# A nanobody against a Sphingomonas PqqD family protein

The target, a PqqD family protein from Sphingomonas: MAEAEPLDAVALAVWGAALADSTLVTQSSGVIGAEVDGETVLIGVDTGRYYGFDPVGSAIWLAIATPIRVDALCAKMIAHFAGDARAITLETRTFVARLLSRGLARTAD

The starting nanobody (VHH): QVQLVESGGGLVQPGRSLRLSCAASGYISSFDEMAWYRQAPGKQRELVASIFLFDFAEYADSVKGRFTISRDNGKNTVYLQMNSLKPEDTAVYYCNVNNLRYWGQGTQVTVSS

Folding the sequences together gives this model.
């Protein structure tokens, strides 16, 4: 189970950029999470795999607790974090692609 | 191009800790995934831990709660903190960047009484 091969960083950035603005993303149901000091720890219920991410990743994770459009998610991140809006958008979309690739997030109707 | 140099391996008793380091020479971006793999004699290489954008970290079941991957703010050095070491953790540990594209030479970790 742990040997699912991770995608190339370039491939993740391409996937993230290719997500339609109107795509709804949300947390998958088979994940148990906790927040400690602004960081998130997740356990996949079926796999037992352990994941963690920093406060920026945690903000994205919380924002997709209910279905949200990709463009709306990026707008929230731009509003909350200092930095170049294009860089924040690319990073947010790439991180979402990583969550989708691991089944931690899913697209919704 | 990226060159990777692992350090921190050695011979330790069960229950002890080691901290592995992997120094990268060359450019490492926030979108580069860094990882530790290990290979014991006669076994297939396995992912131990990986770290990605926003310090998204993922761990093999066999090391859950015992190992922690991290990296410095400059993203040029990745670490593997290995606590509560077991004889089963004996292996050559390899640093990897970008999902098998760039590898280090490996560092031997031996856990034996």

The site spanned two kinds of surface. Target helices supplied V56, I60 and the stretch from L90 to R102, while a strand running from G48 to F53 offered backbone hydrogen bonds. The nanobody engaged both, mainly through CDR2. Numbering is sequential along each chain, with no antibody scheme applied.

Every structure here, and every gain, loss or tie, was calculated rather than measured. Each variant was built on and compared with the reference, the best design up to that point.

## CDR1 and CDR2 against the helices

The first variant combined F31Q, L53F and D55S. Binder F31 had rested on target L90, E91 and T94, L53 on E91 and T94, and D55 near the like-charged target D54. Predicted affinity was lower. F53 added target F95 and S55 removed the charge pairing, but Q31 only grazed the surface, and that lost packing may have outweighed both.

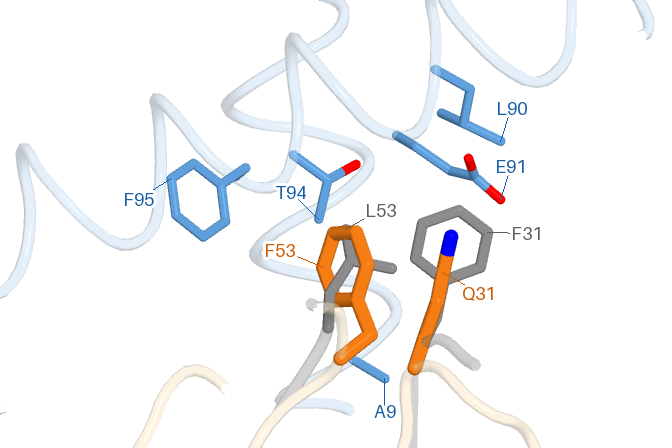
L53F and F31Q near target L90, E91, T94 and F95, with old side chains gray, new ones orange and target residues blue. The close-ups each come from a single predicted structure, whose polar contacts are dashed; only those that persist from model to model count as bonds in the text.

F54W enlarged a ring that sat among target V56, G57, I60, E91 and F95, its backbone bonded to target D54. The mutation was predicted to destabilize the complex. The indole reached T92 but lost G57, and binder L53 left target T94, suggesting that the extra bulk shifted the loop.

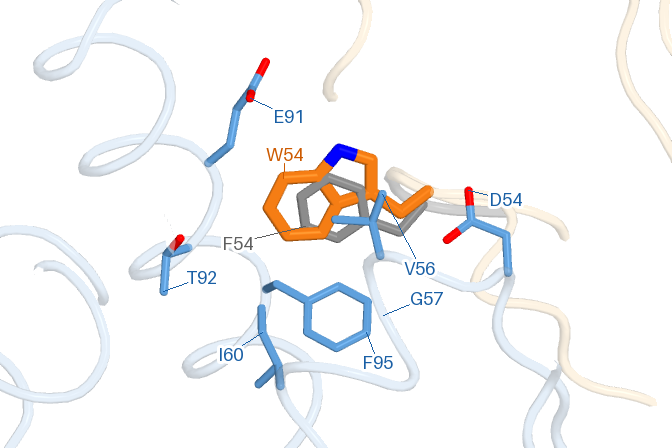
F54W among target V56, G57, I60, E91, T92 and F95.

F31L alone replaced the ring lying on target L90, E91 and T94. Predicted affinity was essentially unchanged, and the reference stayed. Leucine kept only T94, so an aromatic ring seemed unnecessary here.

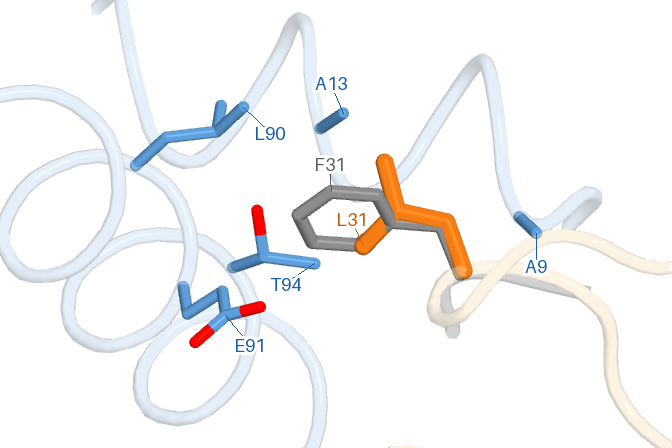
F31L beside target L90, E91 and T94.

F31L and F54W were next combined with A57V, at an alanine that had contributed just a backbone hydrogen bond to target G52. The trio was predicted to stabilize the complex and became the reference. V57 kept that bond and also packed against G52, W54 touched both G57 and T92, and L31 met L90 and T94. Valine favors strand geometry, which may have helped, but A57V was never tested alone.

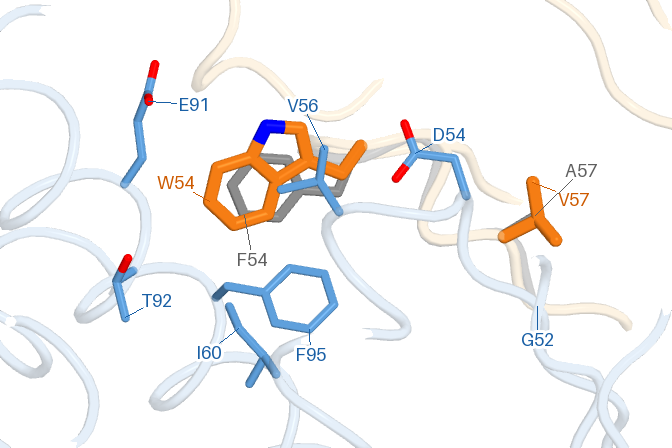
F54W and A57V with target G52, D54, V56, I60 and F95.

## CDR2 along the target strand

D32Y, F56G and E58Q came together. Binder D32 had only brushed target A9, whereas F56 nestled among F53, F95, R98, L99 and L104, and E58 formed salt bridges with R49 and R102. Predicted affinity was much lower, and no reliable binding mode emerged. Emptying the pocket and removing the charge were both plausible causes.

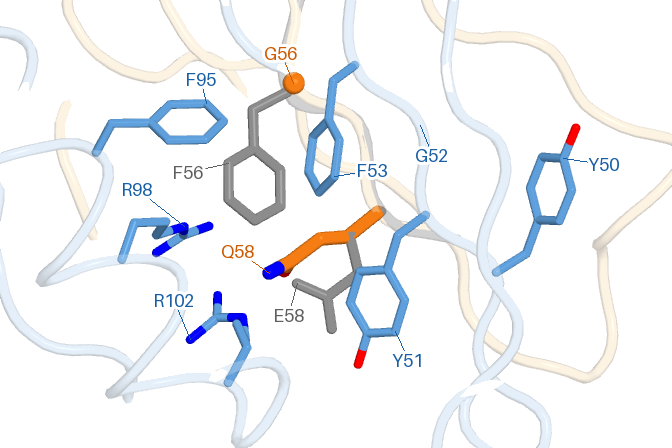
E58Q and F56G, overlaid on the reference pose, near target Y51, F53, F95 and R102.

Another variant carried S30T, L53N and E58N. Binder S30 had skimmed target E91, L53 had packed against it, and E58 had bridged the two arginines. The set was predicted to destabilize the complex severely, leaving the nanobody's placement uncertain. Losing the salt bridges may have mattered, though the other mutations could have contributed.

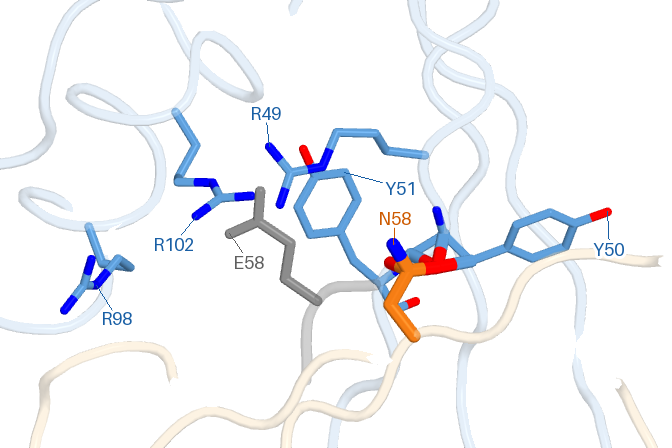
E58N near target R49, Y51 and R102.

F56K altered the ring in the target's F53/F95 pocket, and N99S a CDR3 residue that touched target P6 and hydrogen-bonded to the L7 backbone. Predicted affinity fell sharply, with no dependable pose. Burying a lysine in a hydrophobic pocket flanked by arginines seemed the likelier problem.

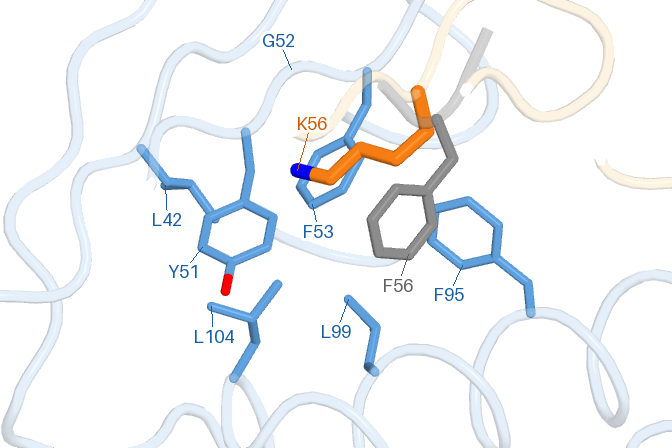
F56K, overlaid on the reference pose, among target Y51, F53, F95, L99 and L104.

F56W changed the same pocket residue, accompanied by L100V at a CDR3 position without lasting target contact. This pair was predicted to destabilize the complex. W56 added target Y51 and R102, and binder R101 gained a salt bridge to target D8, while binder F52 lost target T94. These mostly richer contacts did not explain the decline.

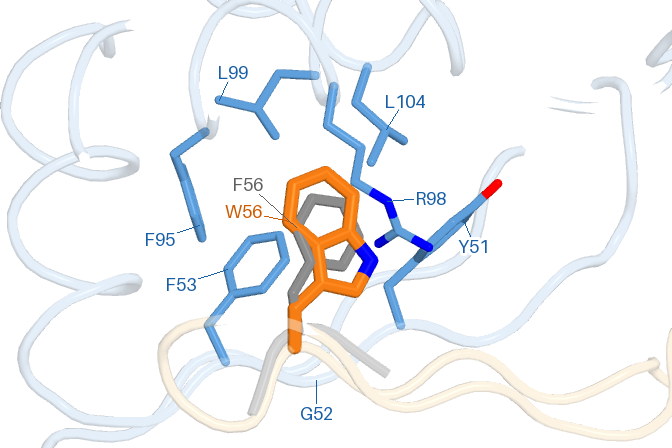
F56W among target Y51, F53, F95, R98, L99 and L104.

## The flanks of the CDR2 patch

F52N replaced a binder ring lying against target T94 and R98. Predicted affinity was far lower, and the model gave no trustworthy pose. A polar amide may have been costly to bury there, or may have disturbed the loop.

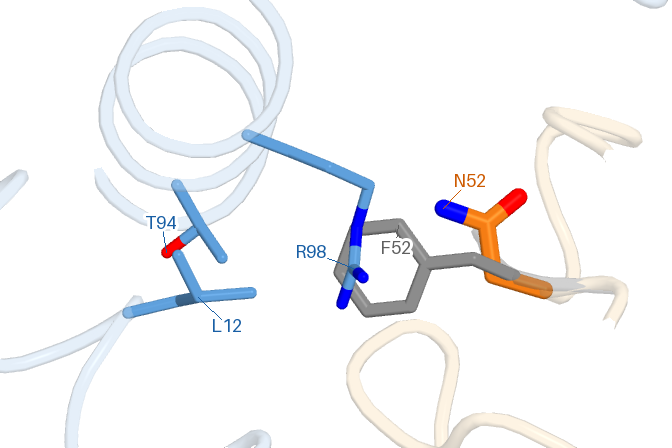
F52N near target L12, T94 and R98.

W54F reverted the indole that sat between target V56, I60, T92 and F95, while L100N changed the leucine that lacked a steady partner. The predicted effect was neutral, so neither was kept. F54 lost T92, but binder L53 regained target T94 and F56 regained Y51, perhaps an even trade.

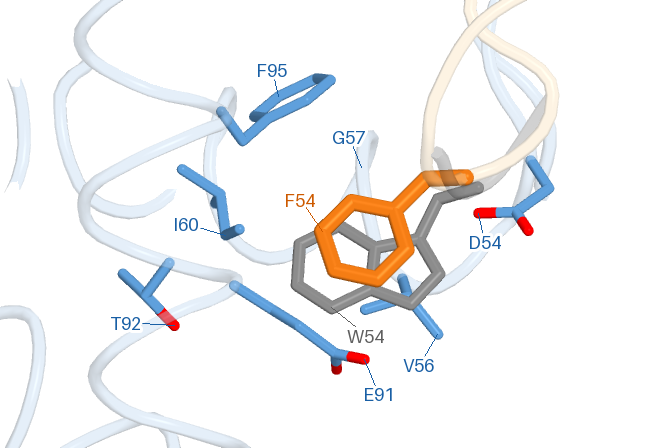
W54F among target V56, G57, I60, T92 and F95.

Y59F removed the hydroxyl from a tyrosine that leaned on target Y50 and paired with its backbone. It left predicted affinity about level and was not retained. The side-chain contact disappeared but the backbone bond survived, suggesting that the bond mattered more.

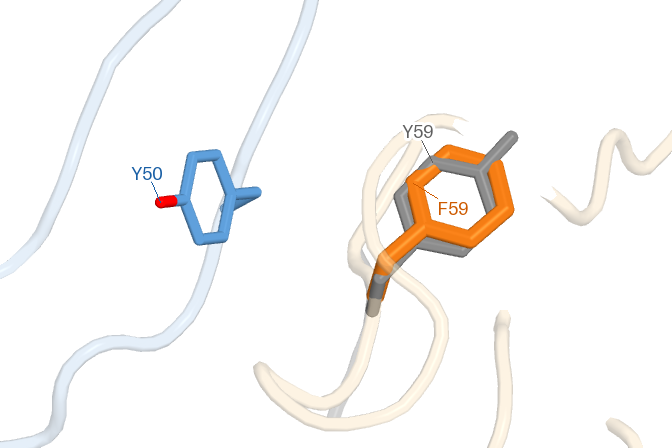
Y59F beside target Y50.

F52A cut the ring on target T94 and R98 back to a methyl group. This was predicted to stabilize the complex, and the variant became the reference. A52 touched only R98, while binder F56 lost target L104 and E58 stopped packing on R102, so contacts did not account for the gain. Given the asparagine result, the position may have preferred a nonpolar residue without needing bulk.

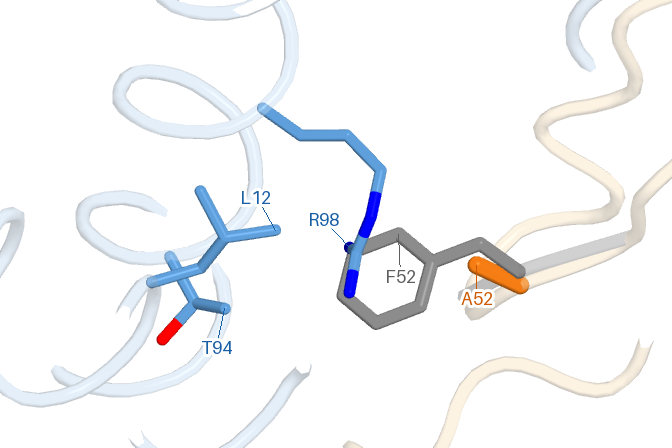
F52A near target L12, T94 and R98.

W54F returned with D55N and N99A. Binder W54 had occupied its helical pocket, D55 had faced target D54, and N99 had only skirted target P6, L7 and D8. Predicted affinity hardly moved, and the reference stood. F54 exchanged T92 for G57, while N55 and A99 made only glancing contacts. Removing the like-charge pair brought no evident benefit in this combination.

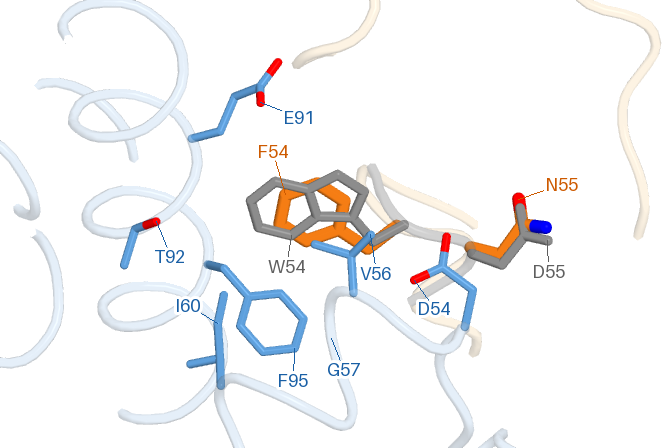
W54F and D55N near target D54, V56, I60 and F95.

## The central pocket and its charged rim

E33R, D55A and E58Q changed three binder acids. E33 had formed salt bridges with target R98 and R102, E58 with R49 and R102, and D55 had sat near target D54. The combination was predicted to destabilize the complex greatly, and no convincing pose remained. Facing an arginine cluster with another arginine while neutralizing E58 probably spoiled the charge match.

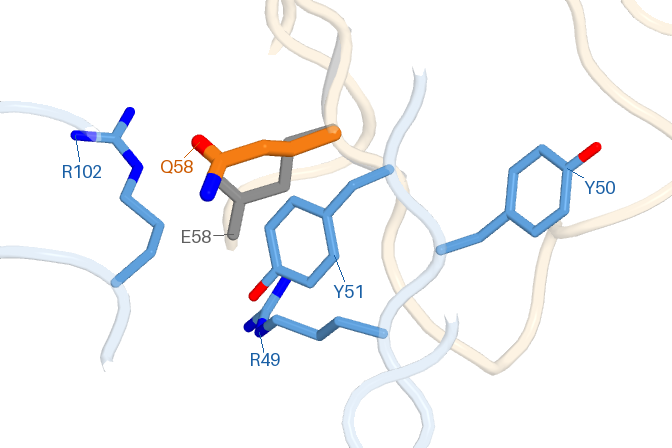
E58Q, overlaid on the reference pose, near target R49, Y51 and R102.

F56N was tested alone, replacing the ring held by target F53, F95, R98 and L99. Predicted affinity dropped steeply, without a reliable binding mode. This isolated the importance of position 56, where a small amide presumably could neither fill the pocket nor pay for shedding its water.

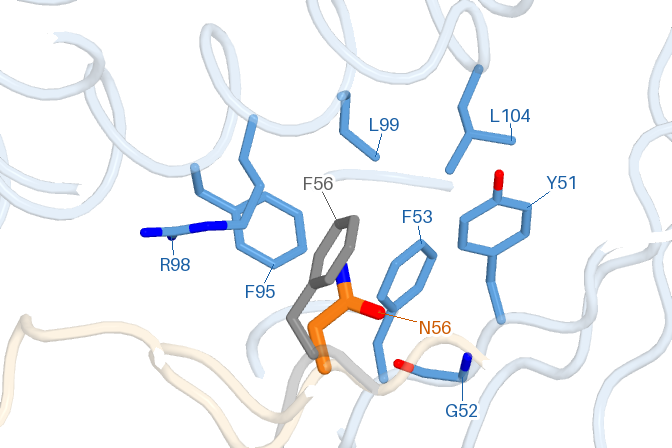
F56N, overlaid on the reference pose, among target F53, F95, R98 and L99.

L31G, L53R and Y59D followed. Binder L31 had covered target L90, E91 and T94 and made a backbone hydrogen bond to R98; L53 had touched E91, and Y59 had paired with Y50. Predicted affinity was much lower. R53 formed a salt bridge with E91 and D59 retained the Y50 contacts, but G31 lost all steady contact. As with F31Q, giving up a hydrophobic side chain at 31 was a possible cause.

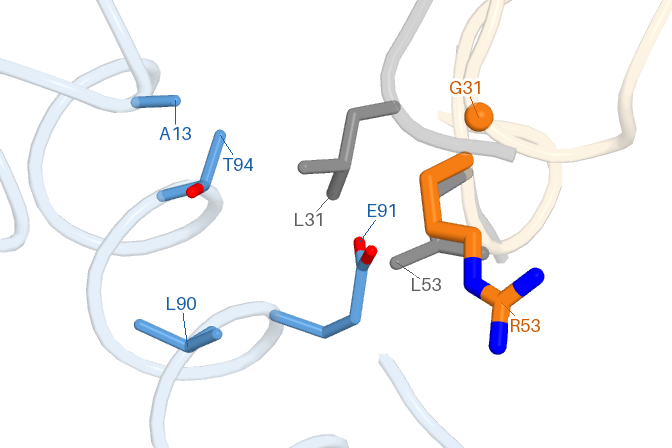
L31G and L53R near target L90, E91 and T94.

L31V shortened the leucine on target L90, E91 and T94, and F56L replaced the ring in the F53/F95 pocket. Together they were predicted to destabilize the complex heavily, and the pose could not be trusted. Hydrophobicity alone may have been insufficient at 56, although the valine could share responsibility.

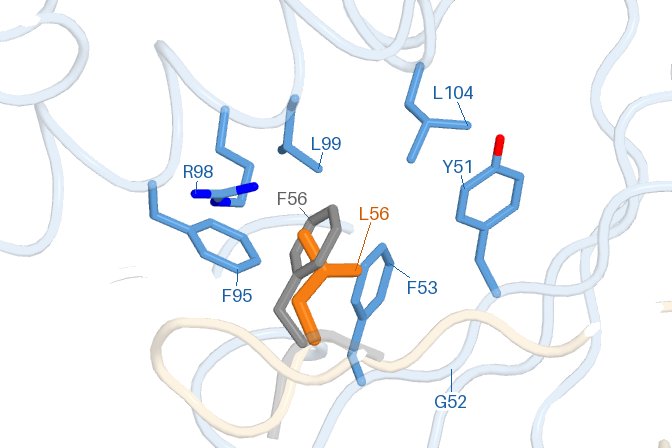
F56L among target F53, F95, R98, L99 and L104.

F56W was then paired with L100I. Binder F56 had contacted target F53, F95, R98 and L99, while L100 had just brushed target E5. Predicted affinity was higher, and both mutations were kept. W56 extended to Y51, R102 and L104, framework L47 engaged target R49, and I100 lightly touched L7 and D8. The earlier W56 variant had made the same pocket contacts yet fared worse, so the difference may have come from A52 making room or from isoleucine at 100.

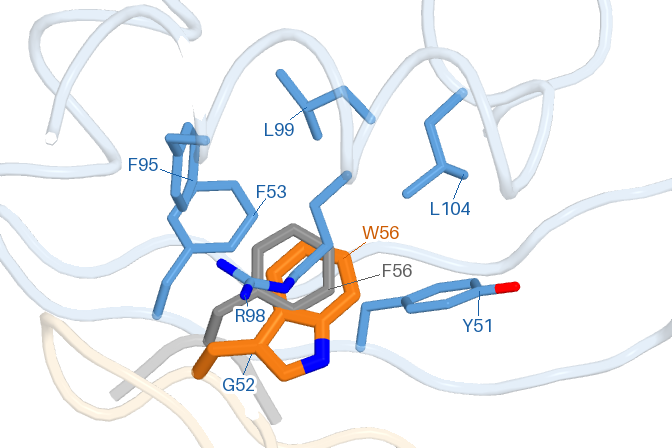
F56W among target Y51, F53, F95, R98, L99 and L104.

## The whole interface

That variant was the best overall, carrying F31L, F52A, F54W, F56W, A57V and L100I. Its predicted affinity was far higher than the starting nanobody's, and its interface was modelled with confidence.

The final sequence: QVQLVESGGGLVQPGRSLRLSCAASGYISSLDEMAWYRQAPGKQRELVASIALWDWVEYADSVKGRFTISRDNGKNTVYLQMNSLKPEDTAVYYCNVNNIRYWGQGTQVTVSS

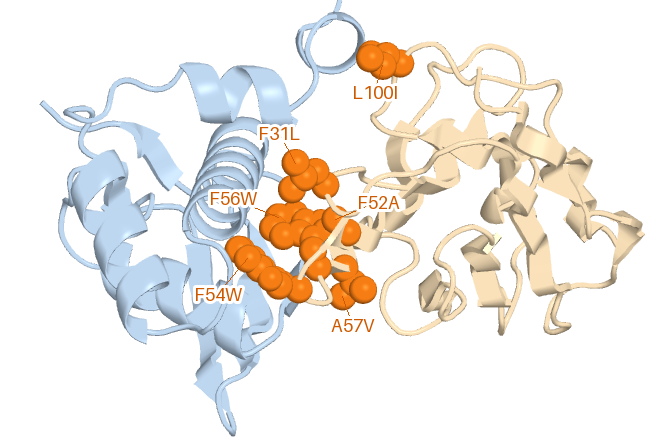
The final complex, with the target pale blue, the binder pale orange and side chains that differ from the start as orange spheres.

The predictions favored two binder aromatics: one at 54, against target V56, I60 and F95, and one at 56, among F53, F95 and L99. Whether tryptophan or phenylalanine served better depended on the accompanying mutations. Backbone bonds from binder 54, 57 and 59 to target D54, G52 and Y50 appeared to align the loop, with valine at 57 in the best design.

Around this core, the models favored glutamates at binder 33 and 58 facing target R49, R98 and R102, leucine or phenylalanine at 31, and alanine at 52. They argued against non-aromatic residues at 56 and asparagine at 52. Removing those glutamates or the hydrophobic side chain at 31 also looked best avoided, though that evidence came only from combined mutations.